The starting design was a 76-residue helical minibinder that lay with its first and third helices against the ribonuclease VapC from Actinomycetes. No experimental measurements were involved: all structures and effects on binding were predicted by computation.

Target sequence: MTLTYVVDCSLVIDVLSVRDGDEMLRQRLSAPRTLHAPHHLDVEVASTVRGLAAGKKITEHRGEQMLADYARLRITRHPVWPYHPRMWELRHNLGAYDAAYIALAEALGCDLLTGDTKLKNAAGHRATVIVTR

Starting binder sequence: SESDYEKILRIQLVLLKSIKRKMKGYPFAEKQIKKVFKLLKEAKKAPESERERYLDELVREFDKLYEIIDEEVENQ

Backbone model:
């Protein structure tokens, strides 16, 4: 599959935060592509949306809508434990959460889409990191 | 601060650059990619009154791109 990507929480939140173009952008991430993530993406998204609402960056209603929109994204989830050896190799350059995304992208032979500019500068891995910011 | 319109275009441009690298050697996809790049450049310069029209057109041209990719990859 030529249009396969690993996506992380920062990318997903950027997509979900766009009010007026929201459905069109979600379609682009879902239509004829395969999106992949570690299982913990689900918790990260919920935690981030909760934090935005608690910090009053978004309304509670908007938070509920963002999680409903998230549920409509077609994402293949992966258990993380098989990647512990690779994450351990990467530990000096990447925190564990980021290392899981990188290790998954390496294993699948596909690019990582992220909104996190710090990942652009990380060394010691062989994944192609595409930063949307 | 960045508007929703600017964010949409920025993300679409990044995705298009990724697609371009993957579609080297696929002439029909390459032709449509050039068309979408041109449209993105125009959309970036568009006055506010034309922004919705450009977003609608971008949806259509990306959908055409995905259809071309599916057909061309299948035929290779």
């Amino acid at each position: 599959m030529t249009l396969t990507y690993v996506v992380d929480c920062s990318l997903v939140i950027d997509v979900l935060s766009v009010r007026d173009g929201d459905e069109m952008l979600r379609q682009r991430l879902s239509a004829p592509r395969t999106l992949h993530a570690p299982h913990h993406l689900d918790v990260e998204v919920a935690s981030t949306v909760r934090g935005l609402a608690a910090g009053k960056k978004i309304t509670e209603h908007r938070g509920e809508q963002m999680l409903a929109d998230y549920a409509r994204l077609r994402i293949t989830r992966h258990p993380v434990w098989p990647y512990h050896p690779r994450m351990w190799e990467l530990r000096h350059n990447l925190g564990a959460y980021d290392a899981a995304y990188i290790a998954l992208a390496e294993a699948l032979g596909c690019d990582l889409l992220t909104g996190d500019t710090k990942l652009k500068n990380a060394a010691g891995h062989r994944a192609t990191v595409i930063v949307t910011r | 601060s960045e508007s929703d319109y600017e964010k949409i275009l920025r993300i679409q441009l990044v995705l298009l650059k990724s697609i371009k690298r993957k579609m080297k050697g696929y002439p029909f996809a390459e032709k449509q990619i050039k068309k979408v790049f041109k449209l993105l450049k125009e959309a970036k310069k568009a006055p506010e009154s034309e922004r919705e029209r450009y977003l609608d057109e971008l949806v259509r041209e990306f959908d055409k791109l995905y259809e071309i990719i599916d057909e061309e990859v299948e035929n290779q």

Helix 1 supplied most of the interface. Near its beginning, binder Asp4, Lys7 and Ile8 gathered around target Val18, with Asp4 hydrogen bonding to the backbone of target Arg19 and Lys7 to target Ser17. Binder Arg10, Ile11 and Val14 met target Thr132, and Ile11 also reached target Leu25. Farther along, binder Ser18, Ile19 and Lys22 covered target Leu3 and Tyr5, and Lys22 formed a salt bridge with target Asp111. From helix 3, Val59 touched target Met24, Phe62 lay against target Arg28, and Tyr66 met target Leu3 and Arg33.

Each variant was made from, and compared with, the best design so far, called the reference.

## S18V

S18V was predicted to diminish binding. Binder Ser18, in helix 1, had hydrogen bonded to target Tyr5. Valine kept touching that residue and reached target Ile130, but had no hydroxyl to make the bond, and binder Arg10 and Lys22 also lost contacts. The added nonpolar contact apparently did not repay these losses, and serine stayed.

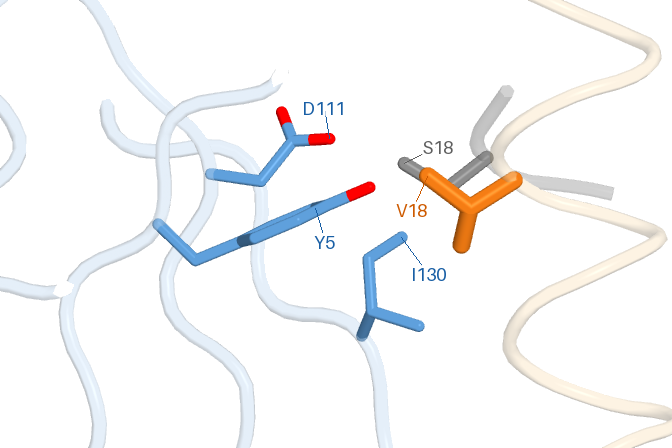
S18V beside target Tyr5, Asp111 and Ile130, with the old side chain in gray, the new one in orange and target residues in blue. Throughout, dashed lines are the polar contacts of just the one model drawn; the text goes by what most predictions agree on, which may be fewer bonds.

## K7I + D70F

K7I + D70F made a far poorer predicted binder and was discarded. No reliable placement on the target emerged. Isoleucine could not reproduce the hydrogen bond from binder Lys7 to target Ser17, while phenylalanine replaced a helix 3 aspartate that had no consistent target contact. The lost bond was a plausible cause, but the two mutations could not be separated.

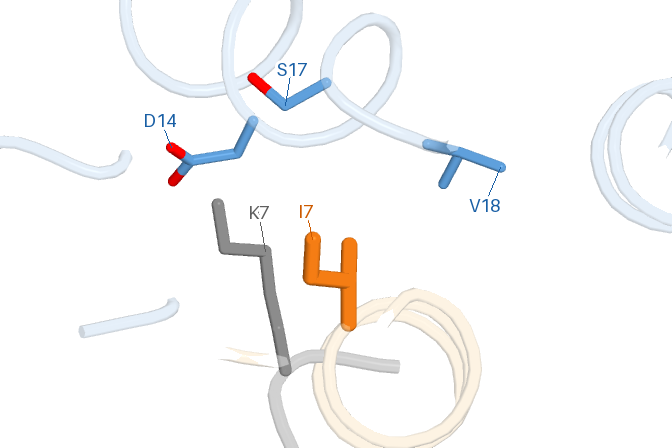
K7I with target Asp14, Ser17 and Val18.

## V14G

With V14G, predicted affinity was higher. Binder Val14 had rested on target Thr132, whereas glycine only grazed Thr132 and Ile130. Binder Arg10 gained a salt bridge with target Asp14, and binder Ile11 reached target Asp14 and Val15, although binder Lys22 lost its contacts with target Tyr5 and Asp111. Glycine usually destabilizes a helix, but here removing a side chain may have let helix 1 settle closer to the target. This variant became the reference.

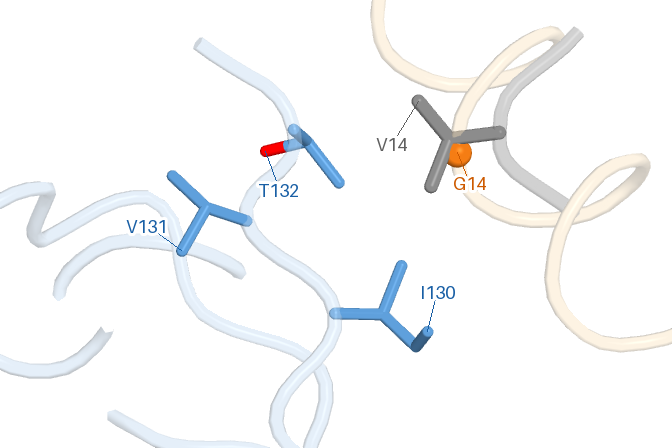
V14G next to target Ile130, Val131 and Thr132.

## G14Q + I19F

G14Q + I19F was predicted to be damaging. Glutamine restored contact with target Thr132, and phenylalanine lay against target Leu3 and Tyr5, which binder Ile19 had only brushed. The pattern seen with Val14 returned: binder Lys22 regained its partners, while Arg10 lost its salt bridge and Ile11 lost target Asp14 and Val15. This suggested that bulk at binder position 14 held the helix away, though phenylalanine may have contributed. Neither mutation was kept.

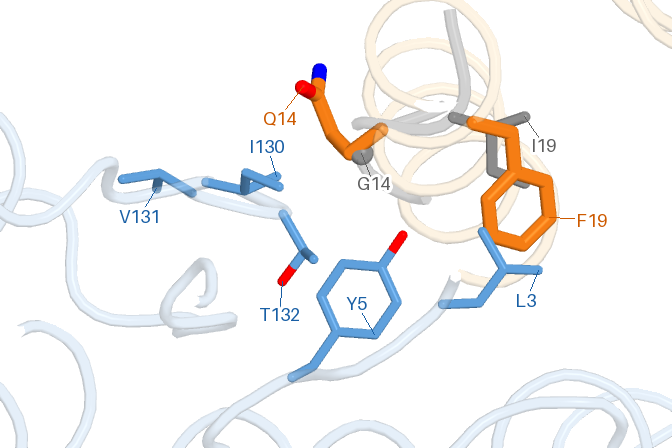
G14Q + I19F with target Leu3, Tyr5, Ile130 and Thr132.

## K7E + L15D

Predicted affinity was much lower for K7E + L15D, so the reference stood. The complex could not be modelled with confidence. Binder Lys7 had lain beside target Asp14, where glutamate would bring like charges together. Binder Leu15 had touched target Tyr5, and aspartate would put a charge into that largely nonpolar contact. Either could have been enough.

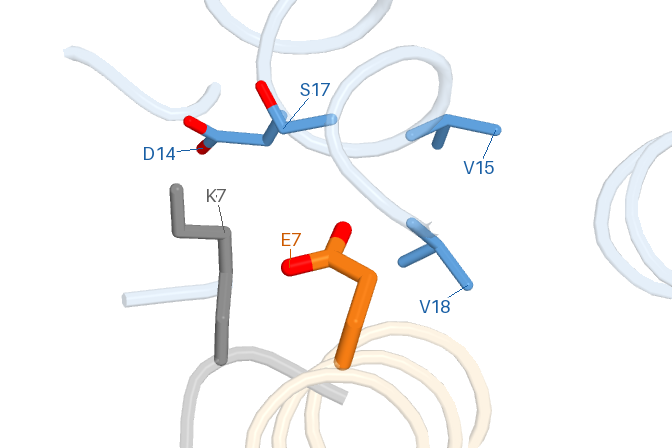
K7E near target Asp14, Val15, Ser17 and Val18.

## R10Y

R10Y was predicted to be tolerated, with no clear gain, and was not adopted. Binder Arg10 had paired with target Asp14 and hydrogen bonded to the backbone of Thr132, but it also sat near the positive charge of target Arg133. Tyrosine kept only the contact with Arg133. Relief from repulsion may have offset the lost bonds, which showed that this salt bridge was dispensable in the model.

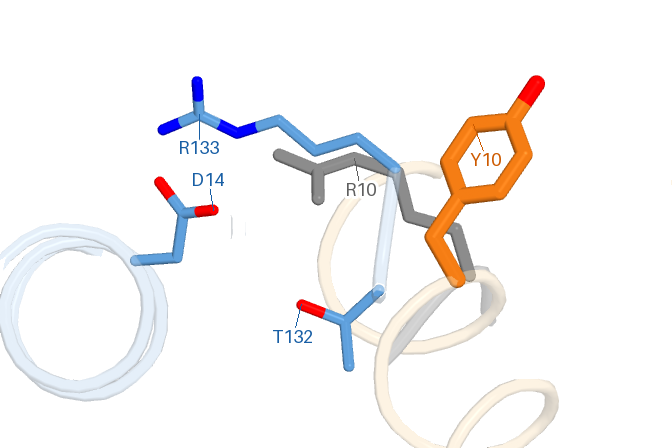
R10Y among target Asp14, Thr132 and Arg133.

## Q12L + L15I

Q12L + L15I was predicted to boost binding. In the middle of helix 1, Gln12 had touched target Met24, whereas leucine reached target Leu25 and Arg28. Binder position 15 exchanged target Tyr5 for Leu29. Binder Ile8 also gained target Leu25, and binder Arg21 hydrogen bonded to target Thr128, while binder Ser18 lost its bond to Tyr5. A better nonpolar fit against the target's helical leucines was the likely reason, though neither mutation could be credited alone. Both entered the reference.

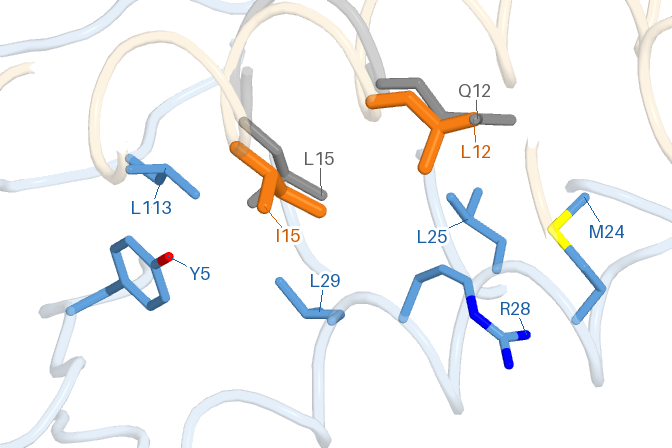
Q12L + L15I with target Tyr5, Met24, Leu25, Arg28 and Leu29.

## K7H + L55W

K7H + L55W was predicted to be severely damaging and was dropped. Histidine hydrogen bonded to target Asp14 but gave up the lysine's contacts with target Ser17 and Val18. In helix 3, tryptophan leaned on target Met24, which Leu55 had scarcely reached. Binder Asp4 lost its bond to the backbone of target Arg19, and Arg10 lost its salt bridge. The beginning of helix 1 seemed to have loosened, whether through the shorter histidine or the bulky tryptophan.

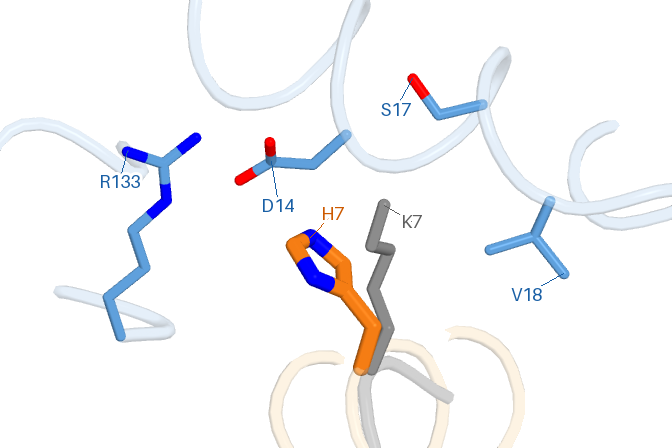
K7H alongside target Asp14, Ser17, Val18 and Arg133.

## D4L + Y66V

For D4L + Y66V, predicted affinity was far lower, and the reference was unchanged. No dependable binding arrangement was found. Binder Asp4 had hydrogen bonded to the backbone of target Arg19, and binder Tyr66 to that of target Arg28 while also touching Leu3. Neither nonpolar replacement could make such a bond, so two widely spaced attachments were probably weakened together.

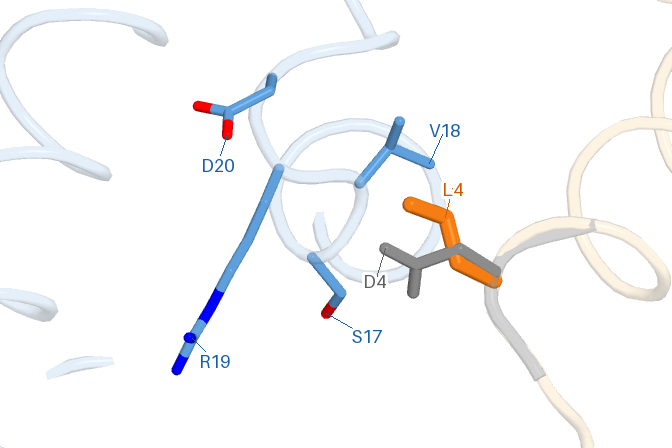
D4L beside target Ser17, Val18, Arg19 and Asp20.

## D63E + V73M

D63E + V73M gave a poorer predicted binder and was set aside. Both helix 3 positions kept their partners: glutamate preserved the salt bridge with target Arg28, and methionine still touched target Met1. Binder Lys17 lost target Ile130, and binder Tyr26 lost target Met1, but these small shifts did not clearly explain the result.

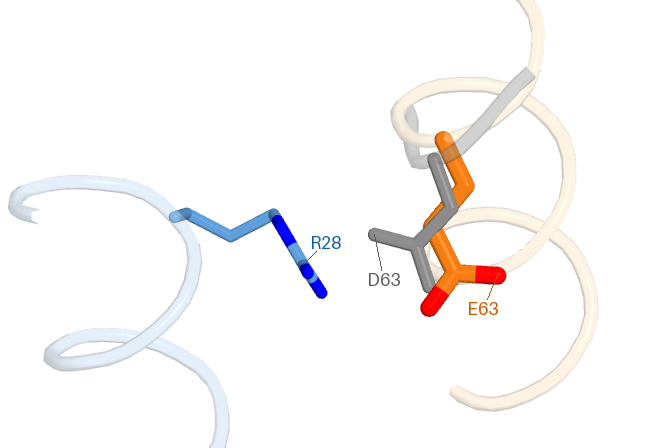
D63E facing target Arg28.

## Y26K

Y26K left predicted affinity essentially unchanged. Binder Tyr26, in the loop after helix 1, had touched target Met1, whereas lysine found no lasting partner. Chain ends are often mobile, so this peripheral contact was probably worth little. The reference kept tyrosine.

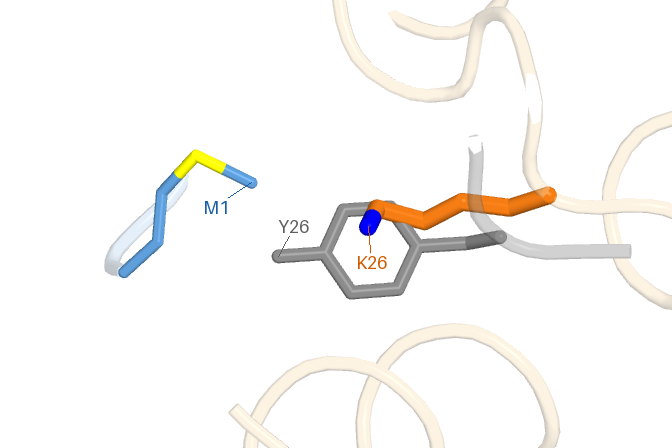
Y26K near target Met1.

## I11F

I11F was predicted to diminish binding sharply and was not retained. Binder Ile11 had nestled among target Asp14, Val15 and Leu25, and with phenylalanine the model could no longer position the binder reliably. Both side chains are hydrophobic, so the likely problem was a large, rigid ring in a confined space.

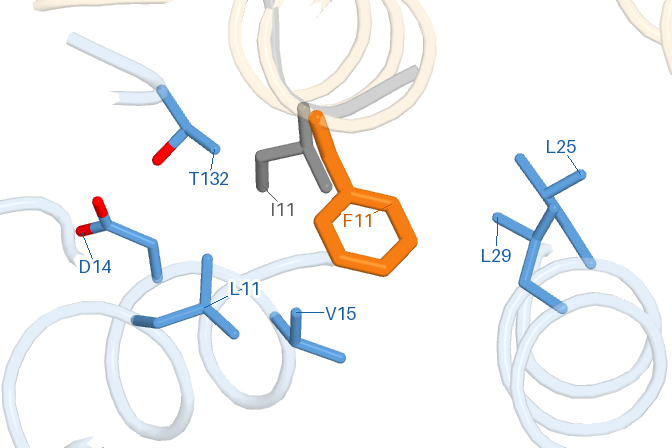
I11F amid target Leu11, Asp14, Val15, Leu25 and Thr132.

## K7R

K7R was predicted to be tolerated without improving on the reference, so lysine stayed. Arginine still touched target Ser17 and Val18. It traded the hydrogen bond to Ser17 for a salt bridge with target Asp14, but also approached the like charge of target Arg133. These effects may have cancelled, suggesting that a long, positive side chain mattered more than any one bond.

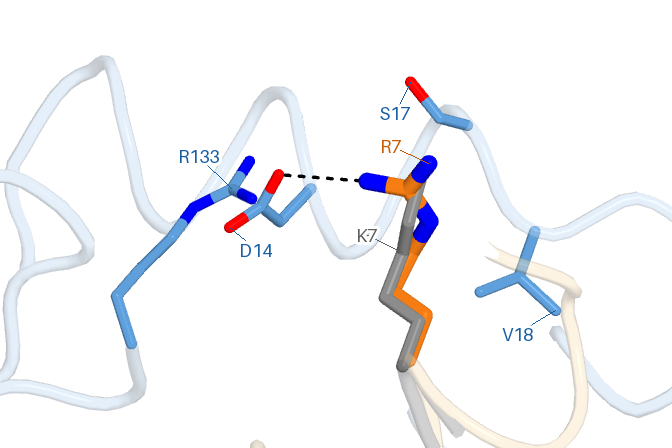
K7R with target Asp14, Ser17, Val18 and Arg133.

## I11V

Predicted affinity was about the same with I11V, which was not carried forward. Valine kept target Leu25 and exchanged target Asp14 and Val15 for Leu11, while binder Arg10 lost its bond to the backbone of target Thr132. Taken with I11F, this suggested that the site accepted a slightly smaller branched side chain much more readily than an aromatic one.

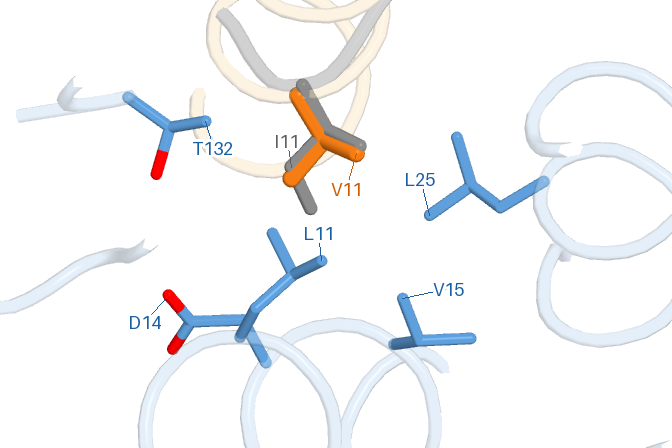
I11V among target Leu11, Asp14, Val15 and Leu25.

## V59D

V59D was predicted to be advantageous. Binder Val59, in helix 3, had touched target Met24 and Arg28. Aspartate kept the Met24 contact and formed a salt bridge with Arg28, which binder Asp63 also engaged from a turn away. Helix 1 lost a few contacts and gained one between binder Ile8 and target Gly21. Matching the arginine's charge probably outweighed the losses, and Asp59 joined the reference.

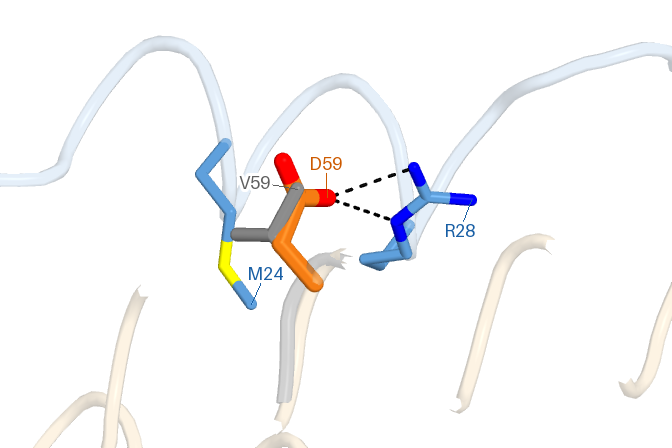
V59D beside target Met24 and Arg28.

## D4E + S18N

D4E + S18N proved a much poorer predicted binder. Glutamate kept the aspartate's hydrogen bonds to the backbone of target Arg19 and Asp20, but brought its charge close to the Asp20 side chain. Asparagine, like binder Ser18 before it, touched target Tyr5 and hydrogen bonded to target Asp111. Repulsion may have contributed, but the largely preserved contacts did not account for so large a drop. Both mutations were discarded.

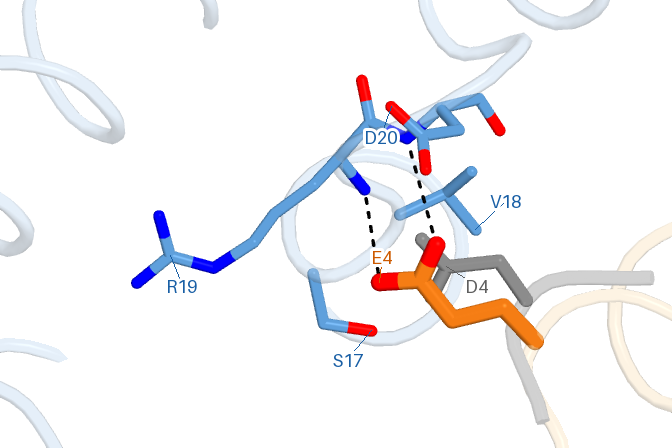
D4E with target Val18, Arg19 and Asp20.

## V36I

V36I was predicted to be neutral, and valine remained. Binder position 36 lay in helix 2, where neither side chain made regular contact with the target. A few contacts shifted elsewhere, but little effect was to be expected from a conservative change away from the interface.

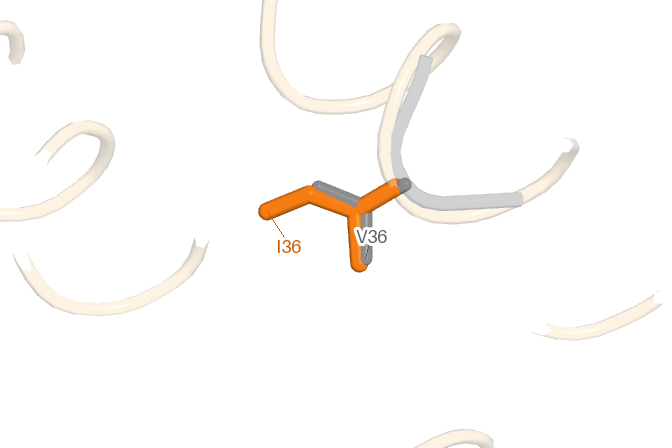
V36I, with no target residue close enough to be drawn.

## K22R

With K22R, predicted affinity scarcely moved, and the reference kept lysine. Arginine preserved the contact with target Leu3 and added hydrogen bonds to the backbone of target Thr2 and Thr4. Such bonds at the edge of an interface compete with water, which may be why they brought no clear benefit.

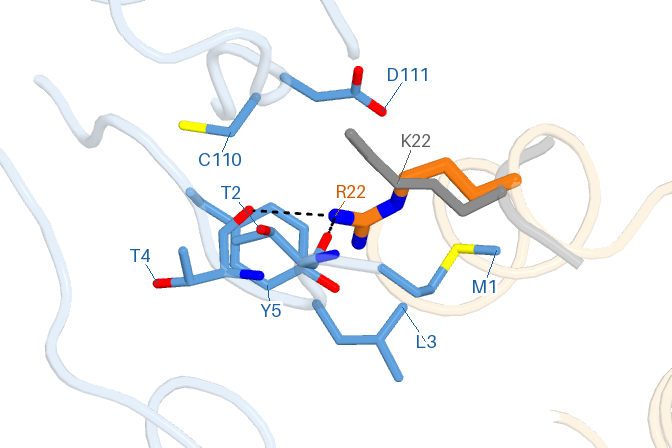
K22R alongside target Thr2, Leu3, Thr4 and Tyr5.

## The resulting design

The best design overall carried Q12L + V14G + L15I + V59D. It was a far better predicted binder than the starting design, and its interface was modelled with confidence.

Final binder sequence: SESDYEKILRILLGILKSIKRKMKGYPFAEKQIKKVFKLLKEAKKAPESERERYLDELDREFDKLYEIIDEEVENQ

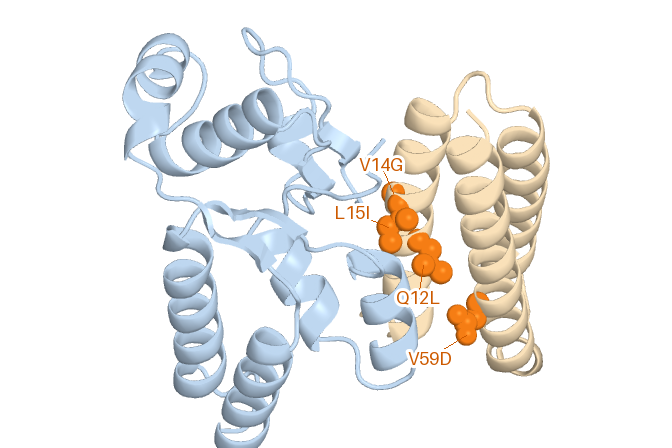
The whole final complex, with the target in pale blue, the binder in pale orange and the side chains that differ from the start as orange spheres.

## What the predictions favored against this target

The predictions favored a nonpolar middle in helix 1. Binder position 11 needed a compact branched side chain, isoleucine or valine, against target Leu11 and Leu25, and did not accept phenylalanine. Leu12 and Ile15, favored as a pair, covered target Met24, Arg28 and Leu29. Binder position 14, facing target Thr132, did best with glycine.

Polar residues flanked this core. At the beginning of helix 1, the predictions favored Asp4 against the backbone of target Arg19 and Asp20, and lysine or arginine at binder position 7 near target Asp14 and Ser17. All other replacements at these two positions fared very badly, although each came with a second mutation. Beside target Tyr5, binder position 18 preferred serine to valine. In helix 3, aspartate at position 59 joined Asp63 in pairing with target Arg28, while Phe62 and Tyr66 lay against target Arg28 and Leu3, respectively. The changes tried at binder positions 10, 22, 26 and 36 mattered little.

Overall, the predictions favored a close fit and complementary charge over added contacts. They argued against bulk at binder positions 11 and 14 and, more tentatively, against bringing acidic side chains close to target Asp14 or Asp20.